Target, a DUF1566 domain-containing protein: MQIGEIRETLIVARRHWNDTGVDMVAGGSYHIVNTGSWWDLFIRTDADGYDSVLSQRLFETQRRVPQAKWFAAIGTIGENDTTAFVIGRELRWSASESGRLFAYANDVYGFYFNNFGRITMRIERIR

Starting design, a 65-residue minibinder: QEEEDEEEEDEEDVIRKAKAMARAFFLGESSEDGADVFKFKKTSSPPNQFFFALQLADFAEYLAQ

Modelled complex:
């Protein structure tokens, strides 16, 4: 991704890995904005996600990113959860390593079948 | 299936799909919107099935409001 370039892609709630088509460059700085809403079964939320309601508290440790909210938009470098970082609705972020940006809704593996909708992710390279 | 998953959903569509999933899970009722539940029941551990049942109970409470 060249400096000053802007890409937009859809992040689909039912996909375990959304390929953004963006190759991050180590040392590069990026501005990432997520707009729209998606659904965790019947719960609508934006990309910042939501705090556990009712019985969901019992399963917080099983989230792919346990410390992040349900349905927070998450980014990774490659299909590798050890690189996960929270994007939310907006993030200014510097890449420490080069690789393809993937994204997903923070949920429990195996429960993606009951997720609906998608959000729009805009990625700009600043430096 | 991928193309349909990229569509924007409204609340009415989501409720219809969630109801179909509840019927599939608890009653074994076949439908297009509930079809993934049968795969989930075959492949998921008992604790995960219990979690889904709790989510559907929360959904039923939501509908009653």
């Amino acid at each position: 991704m060249q400096i000053g370039e802007i890409r937009e892609t859809l992040i689909v709630a039912r996909r375990h890995w959304n390929d953004t088509g963006v190759d991050m460059v180590a040392g590069g700085s990026y501005h990432i904005v997520n707009t729209g809403s998606w659904w965790d079964l019947f719960i609508r939320t934006d990309a910042d996600g939501y705090d556990s309601v009712l019985s969901q508290r019992l399963f917080e440790t099983q989230r792919r990113v346990p410390q992040a909210k349900w349905f927070a938009a998450i980014g990774t470098i490659g299909e590798n959860d050890t690189t996960a970082f929270v994007i939310g609705r907006e993030l200014r972020w510097s890449a420490s390593e080069s690789g393809r940006l993937f994204a997903y809704a923070n949920d429990v593996y195996g429960f993606y079948f009951n997720n609906f909708g998608r959000i729009t992710m805009r990625i700009e390279r600043i430096r | 299936q991928e193309e349909e998953d990229e569509e924007e959903e409204d609340e009415e569509d989501v409720i219809r799909k969630a109801k179909a999933m509840a019927r599939a899970f608890f009653l074994g009722e076949s439908s297009e919107d509930g079809a993934d539940v049968f795969k989930f029941k075959k492949t998921s551990s008992p604790p995960n099935q219990f979690f889904f049942a709790l989510q559907l109970a929360d959904f039923a409470e939501y509908l009653a409001q």

The site was largely hydrophobic, built around target W39, L41, F42, F59, F111, F113 and F116. Target S55 and N114 offered hydrogen bonds, while R14, R15 and R118 faced acidic binder residues. No experiment stands behind any structure or binding outcome here; all were computed.

Mutant 1 changed D to M at position 58 and F to L at position 59 of the starting design, the initial baseline. In helix 4, binder D58 had hydrogen-bonded to target S55 and touched target F42 and L54, while binder F59 rested on F42. Carrying both edits, the design was predicted to be a far weaker binder. No reliable pose emerged. Methionine's inability to replace the hydrogen bond was a plausible cause, but the edits were not separated.

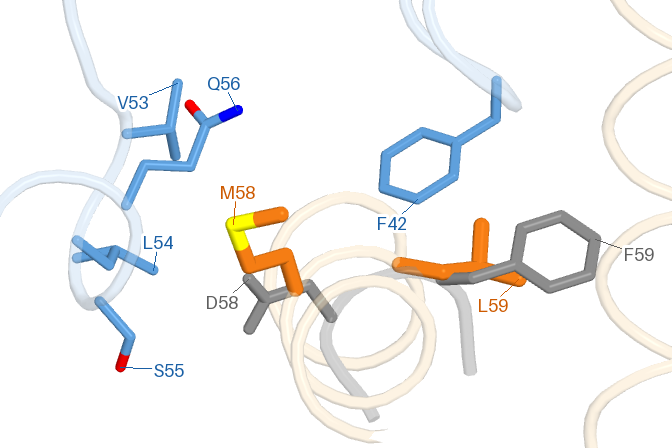
D to M at position 58 and F to L at position 59 beside target F42, L54 and S55, with old side chains gray, new ones orange and target residues blue. Dashes in these pictures mark polar contacts in a single prediction; only those that persist from model to model count as bonds in the text.

Mutant 2 changed N to V at position 48, a helix 4 residue lying against target F111. The predicted affinity class was compromised. Valine still touched F111, so the contacts offered no explanation; its branched side chain may have suited the helix poorly.

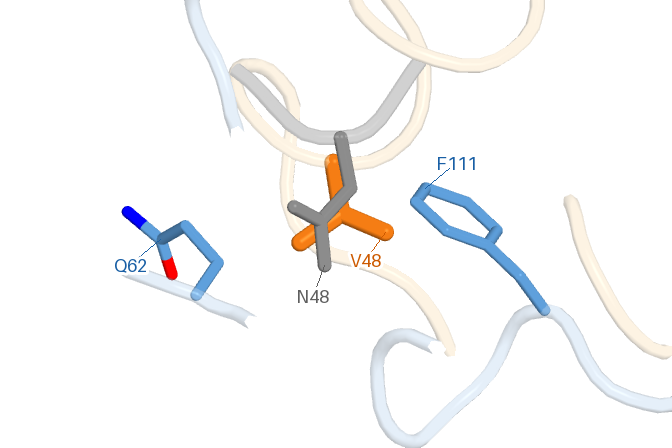
N to V at position 48, with target Q62 and F111.

Mutant 3 changed D to F at position 10 and F to A at position 40. Binder D10, in a loop, had only grazed target W39, whereas F40 in helix 3 met target F111 and F113. The pair seemed to leave computed affinity far lower. The binder could not be placed with confidence. Losing an aromatic contact or disturbing the loop could each have been responsible.

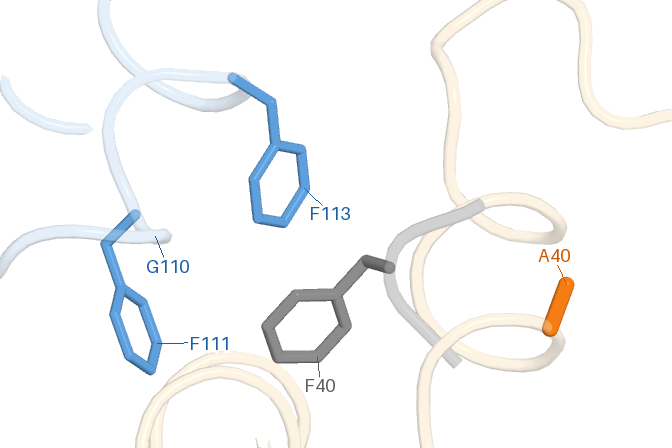
F to A at position 40, laid onto the baseline pose, with target G110, F111 and F113.

Mutant 4 changed A to S at position 35, a helix 3 residue with no lasting target contact. Engineered into the baseline, the edit loosened predicted binding. Serine made no lasting contact either, so any effect was probably indirect, perhaps through its lower helix propensity.

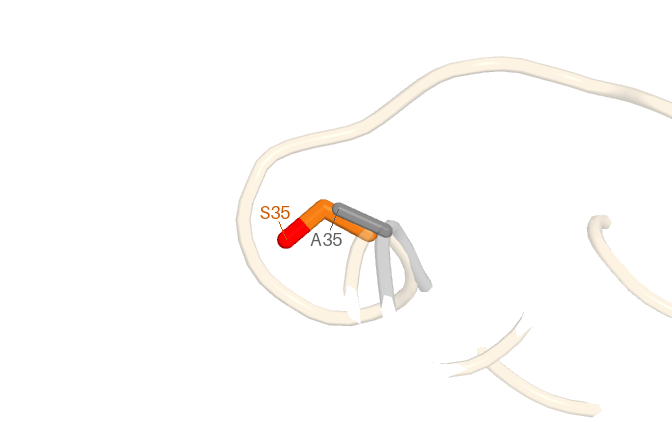
A to S at position 35, with no target residue near enough to draw.

Mutant 5 changed E to K at position 9. This loop residue had made a backbone hydrogen bond to target W39 and lain against W39 and F116. Carrying lysine, the design was predicted to bind far more weakly. Its pose was uncertain. Reversing a charge near the target's arginines may have been unfavorable.

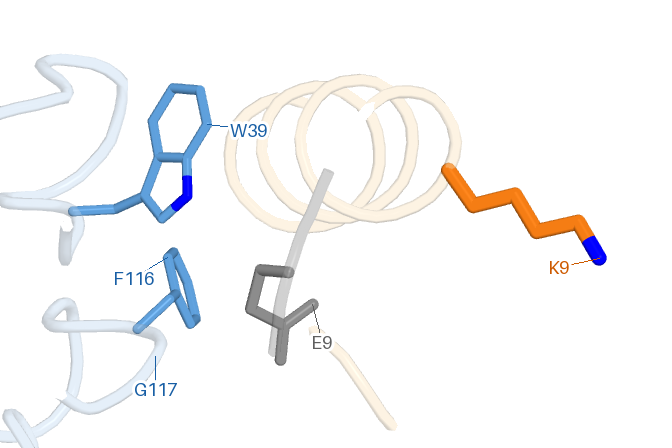
E to K at position 9, laid onto the baseline pose, with target W39, F116 and G117.

Mutant 6 changed D to I at position 10, the loop residue that brushed target W39. The computed affinity class was severely compromised. No dependable pose remained. So faint a contact could hardly explain this, and aspartate may instead have supported the loop's shape or charge. Mutant 3 therefore could not be blamed on position 40 alone.

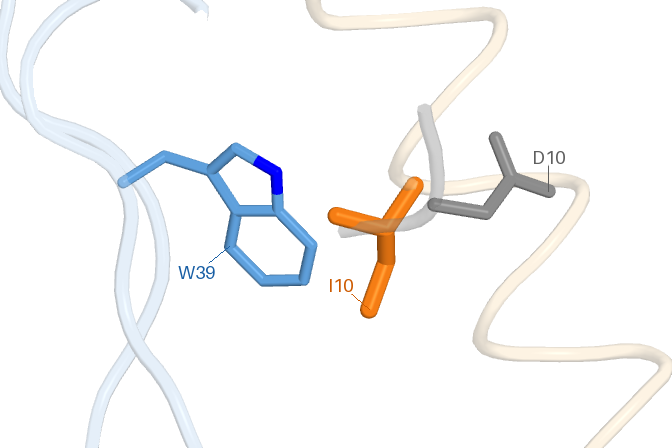
D to I at position 10, with target W39.

Mutant 7 changed E to A at position 11 and F to I at position 59. Binder E11 in helix 2 had leaned on target W39, and binder F59 on target F42. Together the edits appeared to leave predicted affinity much lower. The complex had no convincing arrangement. Packing against either aromatic residue may have suffered.

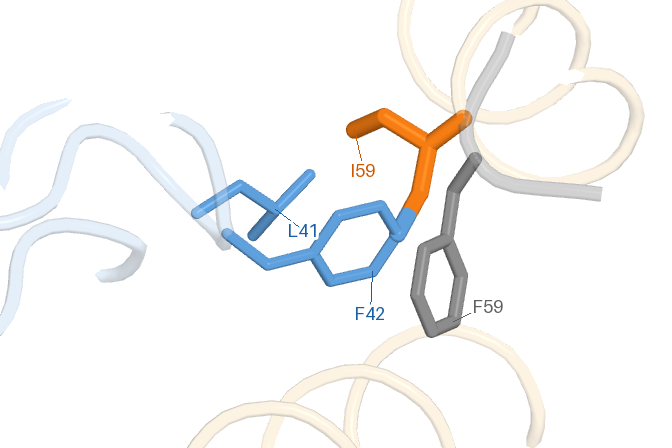
F to I at position 59, with target L41 and F42.

Mutant 8 changed F to Y at position 51 and F to L at position 59, both in helix 4. Binder F51 had touched target F59 and F111, and binder F59 target F42. Built into the baseline, the edits roughly preserved modelled binding and were not kept. Tyrosine held both contacts and added target Q56, while leucine still reached F42. This tolerance pointed to position 58 as the likelier problem in mutant 1.

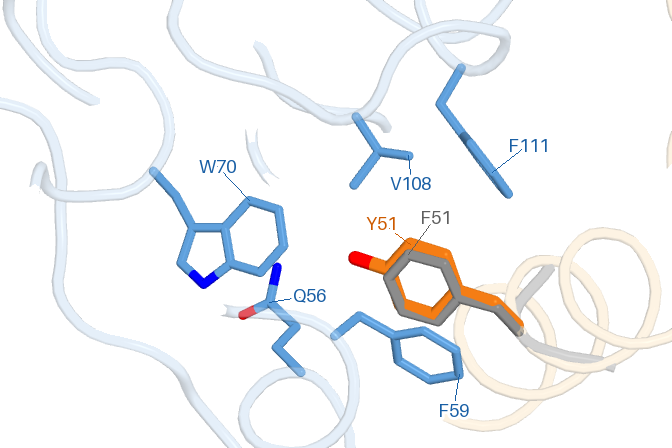
F to Y at position 51, with target Q56, F59, W70 and F111.

Mutant 9 changed P to E at position 47, where helix 4 just skimmed target F59. Carrying glutamate, the design was predicted to be a far stronger binder, and it became the baseline. E47 itself still only skimmed that ring, but binder E6 gained contact with target L10, and binder F52 with target F111. Removing proline's backbone constraint may have let the helix settle better.

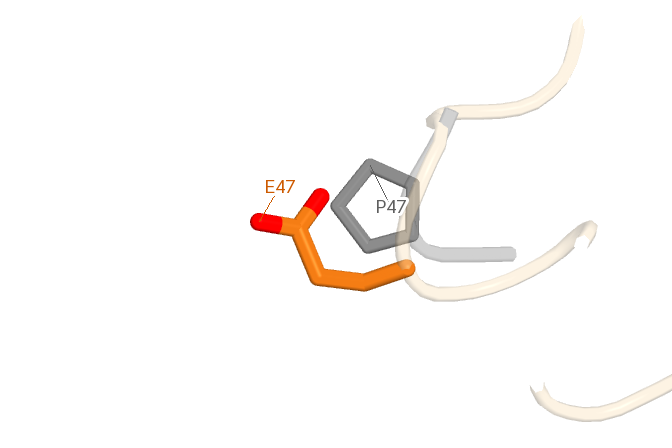
P to E at position 47, with no target residue near enough to draw.

Mutant 10 changed Q to Y at position 55, a helix 4 residue hydrogen-bonded to target N114. The predicted affinity class was compromised. Tyrosine hydrogen-bonded to target D40 instead and touched target D40, L41, F42, I43 and Q56. Meanwhile binder F51 lost target W70, and binder D58 lost target F42. The larger ring probably made its contacts at its neighbors' expense.

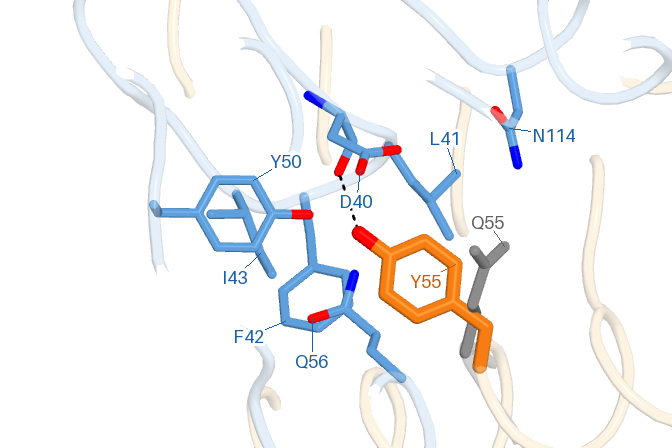
Q to Y at position 55, with target D40, L41, F42, I43, Q56 and N114.

Mutant 11 changed V to W at position 14 and D to V at position 36. Binder V14 in helix 2 had sat against target W39 and F116; binder D36 in helix 3 had formed a salt bridge with target R14 and touched F113. The pair seemed to leave computed affinity far lower. No trustworthy pose was found. Tryptophan may have been too bulky, though the second edit could also have contributed.

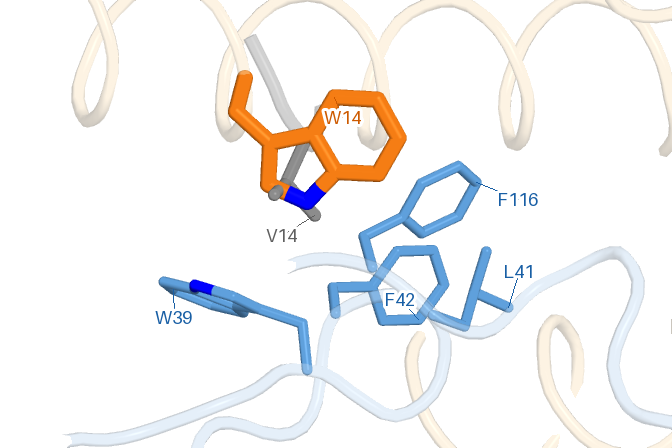
V to W at position 14, with target W39, L41, F42 and F116.

Mutant 12 changed K to L at position 17, which lay against target F116 from helix 2. Engineered into the baseline, the edit loosened predicted binding. Leucine kept that contact, and binder E9 gained a hydrogen bond to the backbone of target G117. However, binder V14 traded target F116 for F42, and binder E6 lost its salt bridge to target R15, suggesting an unfavorable shift in seating.

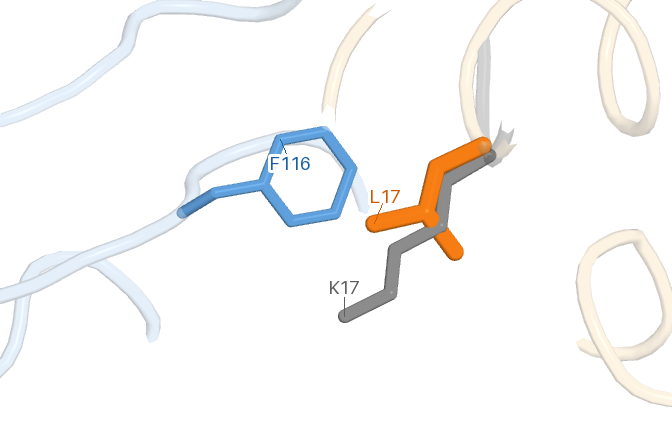
K to L at position 17, with target F116.

Mutant 13 changed D to S at position 5 in helix 1. Although paired with target R14 at the start, D5 only grazed target V12 and G117 in the current baseline. Carrying serine, the design was expected to bind about as well, and the baseline stood. Serine had no steady partner, and binder E6 lost target L10, which suggested that these edge contacts mattered little.

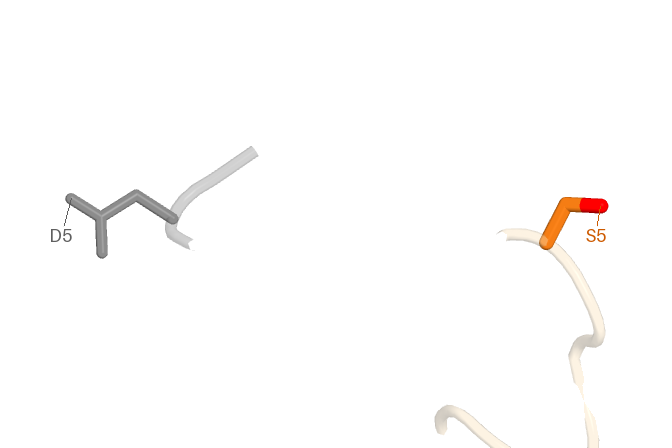
D to S at position 5, with the old binder laid onto the new pose and no target residue near enough to draw.

Mutant 14 changed A to V at position 18 and D to E at position 58. Binder A18 in helix 2 had touched target L41, while D58 touched target F42 and hydrogen-bonded to S55. The predicted affinity class was improved, and both edits entered the baseline. Valine reached target F116 as well as L41. Glutamate lay against target L54 and bonded to S55, now including its backbone. Binder F51 also gained target S55, and binder F52 and Q55 gained target L41. Fuller hydrophobic packing, longer polar reach or both may have helped.

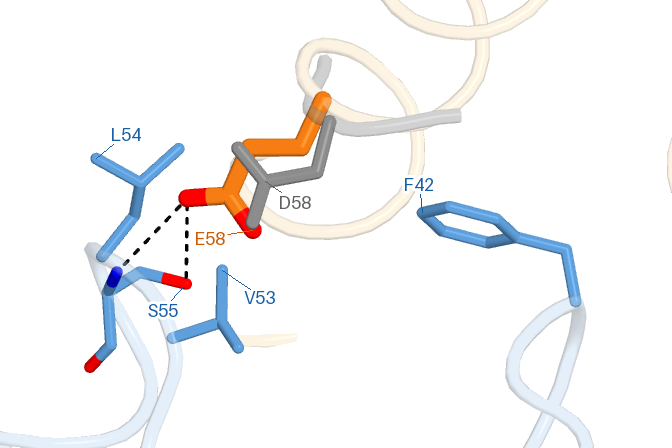
D to E at position 58, with target F42, V53, L54 and S55.

Mutant 15 changed E to Q at position 9 and F to L at position 40. Binder E9 had touched target F116 and made a backbone hydrogen bond to W39, while binder F40 spanned target F111 and F113. The edits appeared to leave modelled affinity lower. Glutamine retained both interactions, but leucine lost F111; binder F51 also lost target W70, and F52 lost target L41. Either the smaller side chain or the missing charge could have been the cause.

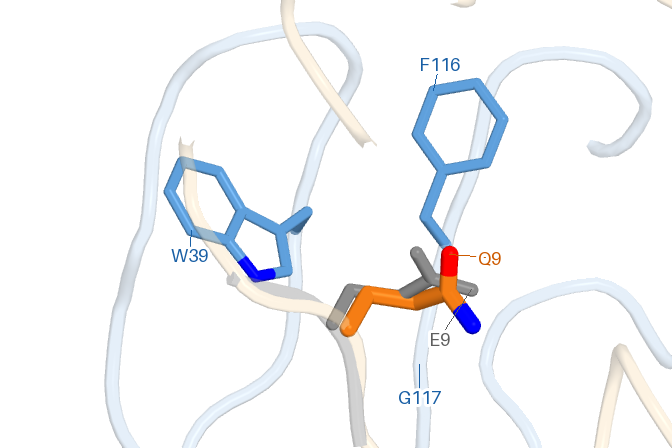
E to Q at position 9, with target W39, F116 and G117.

Mutant 16 changed E to H at position 9 and V to F at position 14. Both old residues had engaged target W39 and F116. Built into the baseline, the edits greatly loosened predicted binding. The binder's placement was unresolved. Crowding at position 14 would fit mutant 11, while loss of the acid would fit mutants 5 and 15.

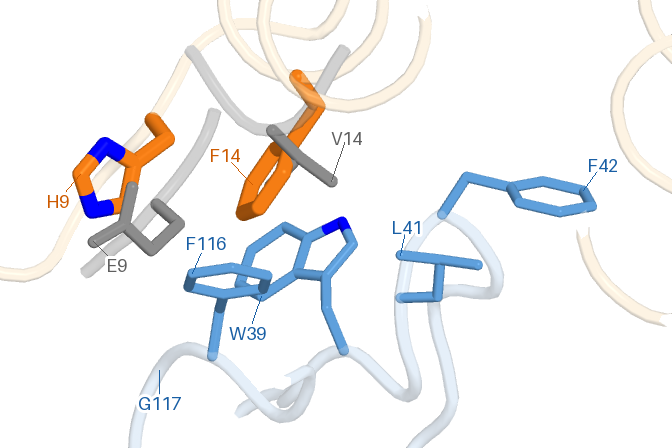
E to H at position 9 and V to F at position 14, with target W39, L41, F42 and F116.

Mutant 17 changed E to L at position 6 and D to G at position 36. Binder E6 in helix 1 had touched target L10 and V12, with a salt bridge to R15 and a backbone hydrogen bond to R118. Binder D36 had paired with target R14 and touched F113. Carrying both edits, the design was predicted to bind much like the baseline, which stayed. Leucine kept L10 and the backbone bond, and glycine scarcely reached F113. Both salt bridges thus seemed dispensable, at least in this combination.

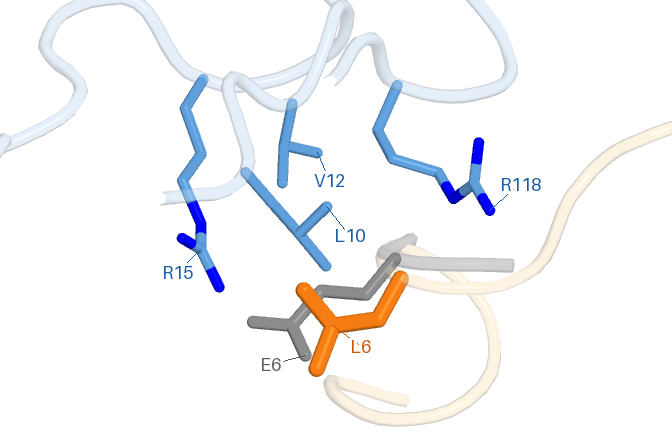
E to L at position 6, with target L10, V12, R15 and R118.

The best design carried A to V at position 18, P to E at position 47 and D to E at position 58, and was predicted to bind far better than the start. In its confidently modelled interface, binder E47 lay against target F59 and hydrogen-bonded to target Q62.

Final sequence: QEEEDEEEEDEEDVIRKVKAMARAFFLGESSEDGADVFKFKKTSSPENQFFFALQLAEFAEYLAQ

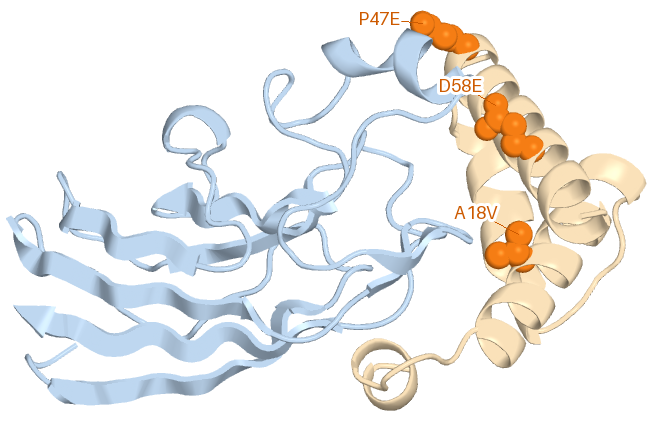
The whole final complex, with the target pale blue, the binder pale orange and side chains that differ from the start as orange spheres.

Overall, the predictions favored close-fitting cover of the target's hydrophobic face. Valines at binder positions 14 and 18, with K17 and M21, covered the patch around target W39, L41 and F116. Aromatic rings at 40, 51 and 52 met target F59, F111 and F113, and binder F59 and Y62 covered target F42. Among polar residues, the predictions favored acids at loop positions 9 and 10, glutamate over proline at 47, asparagine at 48, glutamine at 55, and an acid at 58 able to hydrogen-bond to target S55. The salt bridges from positions 6 and 36 looked less important. The predictions disfavored lysine at 9, hydrophobic residues at 10, leucine at 17, serine at 35, valine at 48 and tyrosine at 55. On the evidence of paired edits only, they also disfavored large rings at 14 and smaller side chains at 40.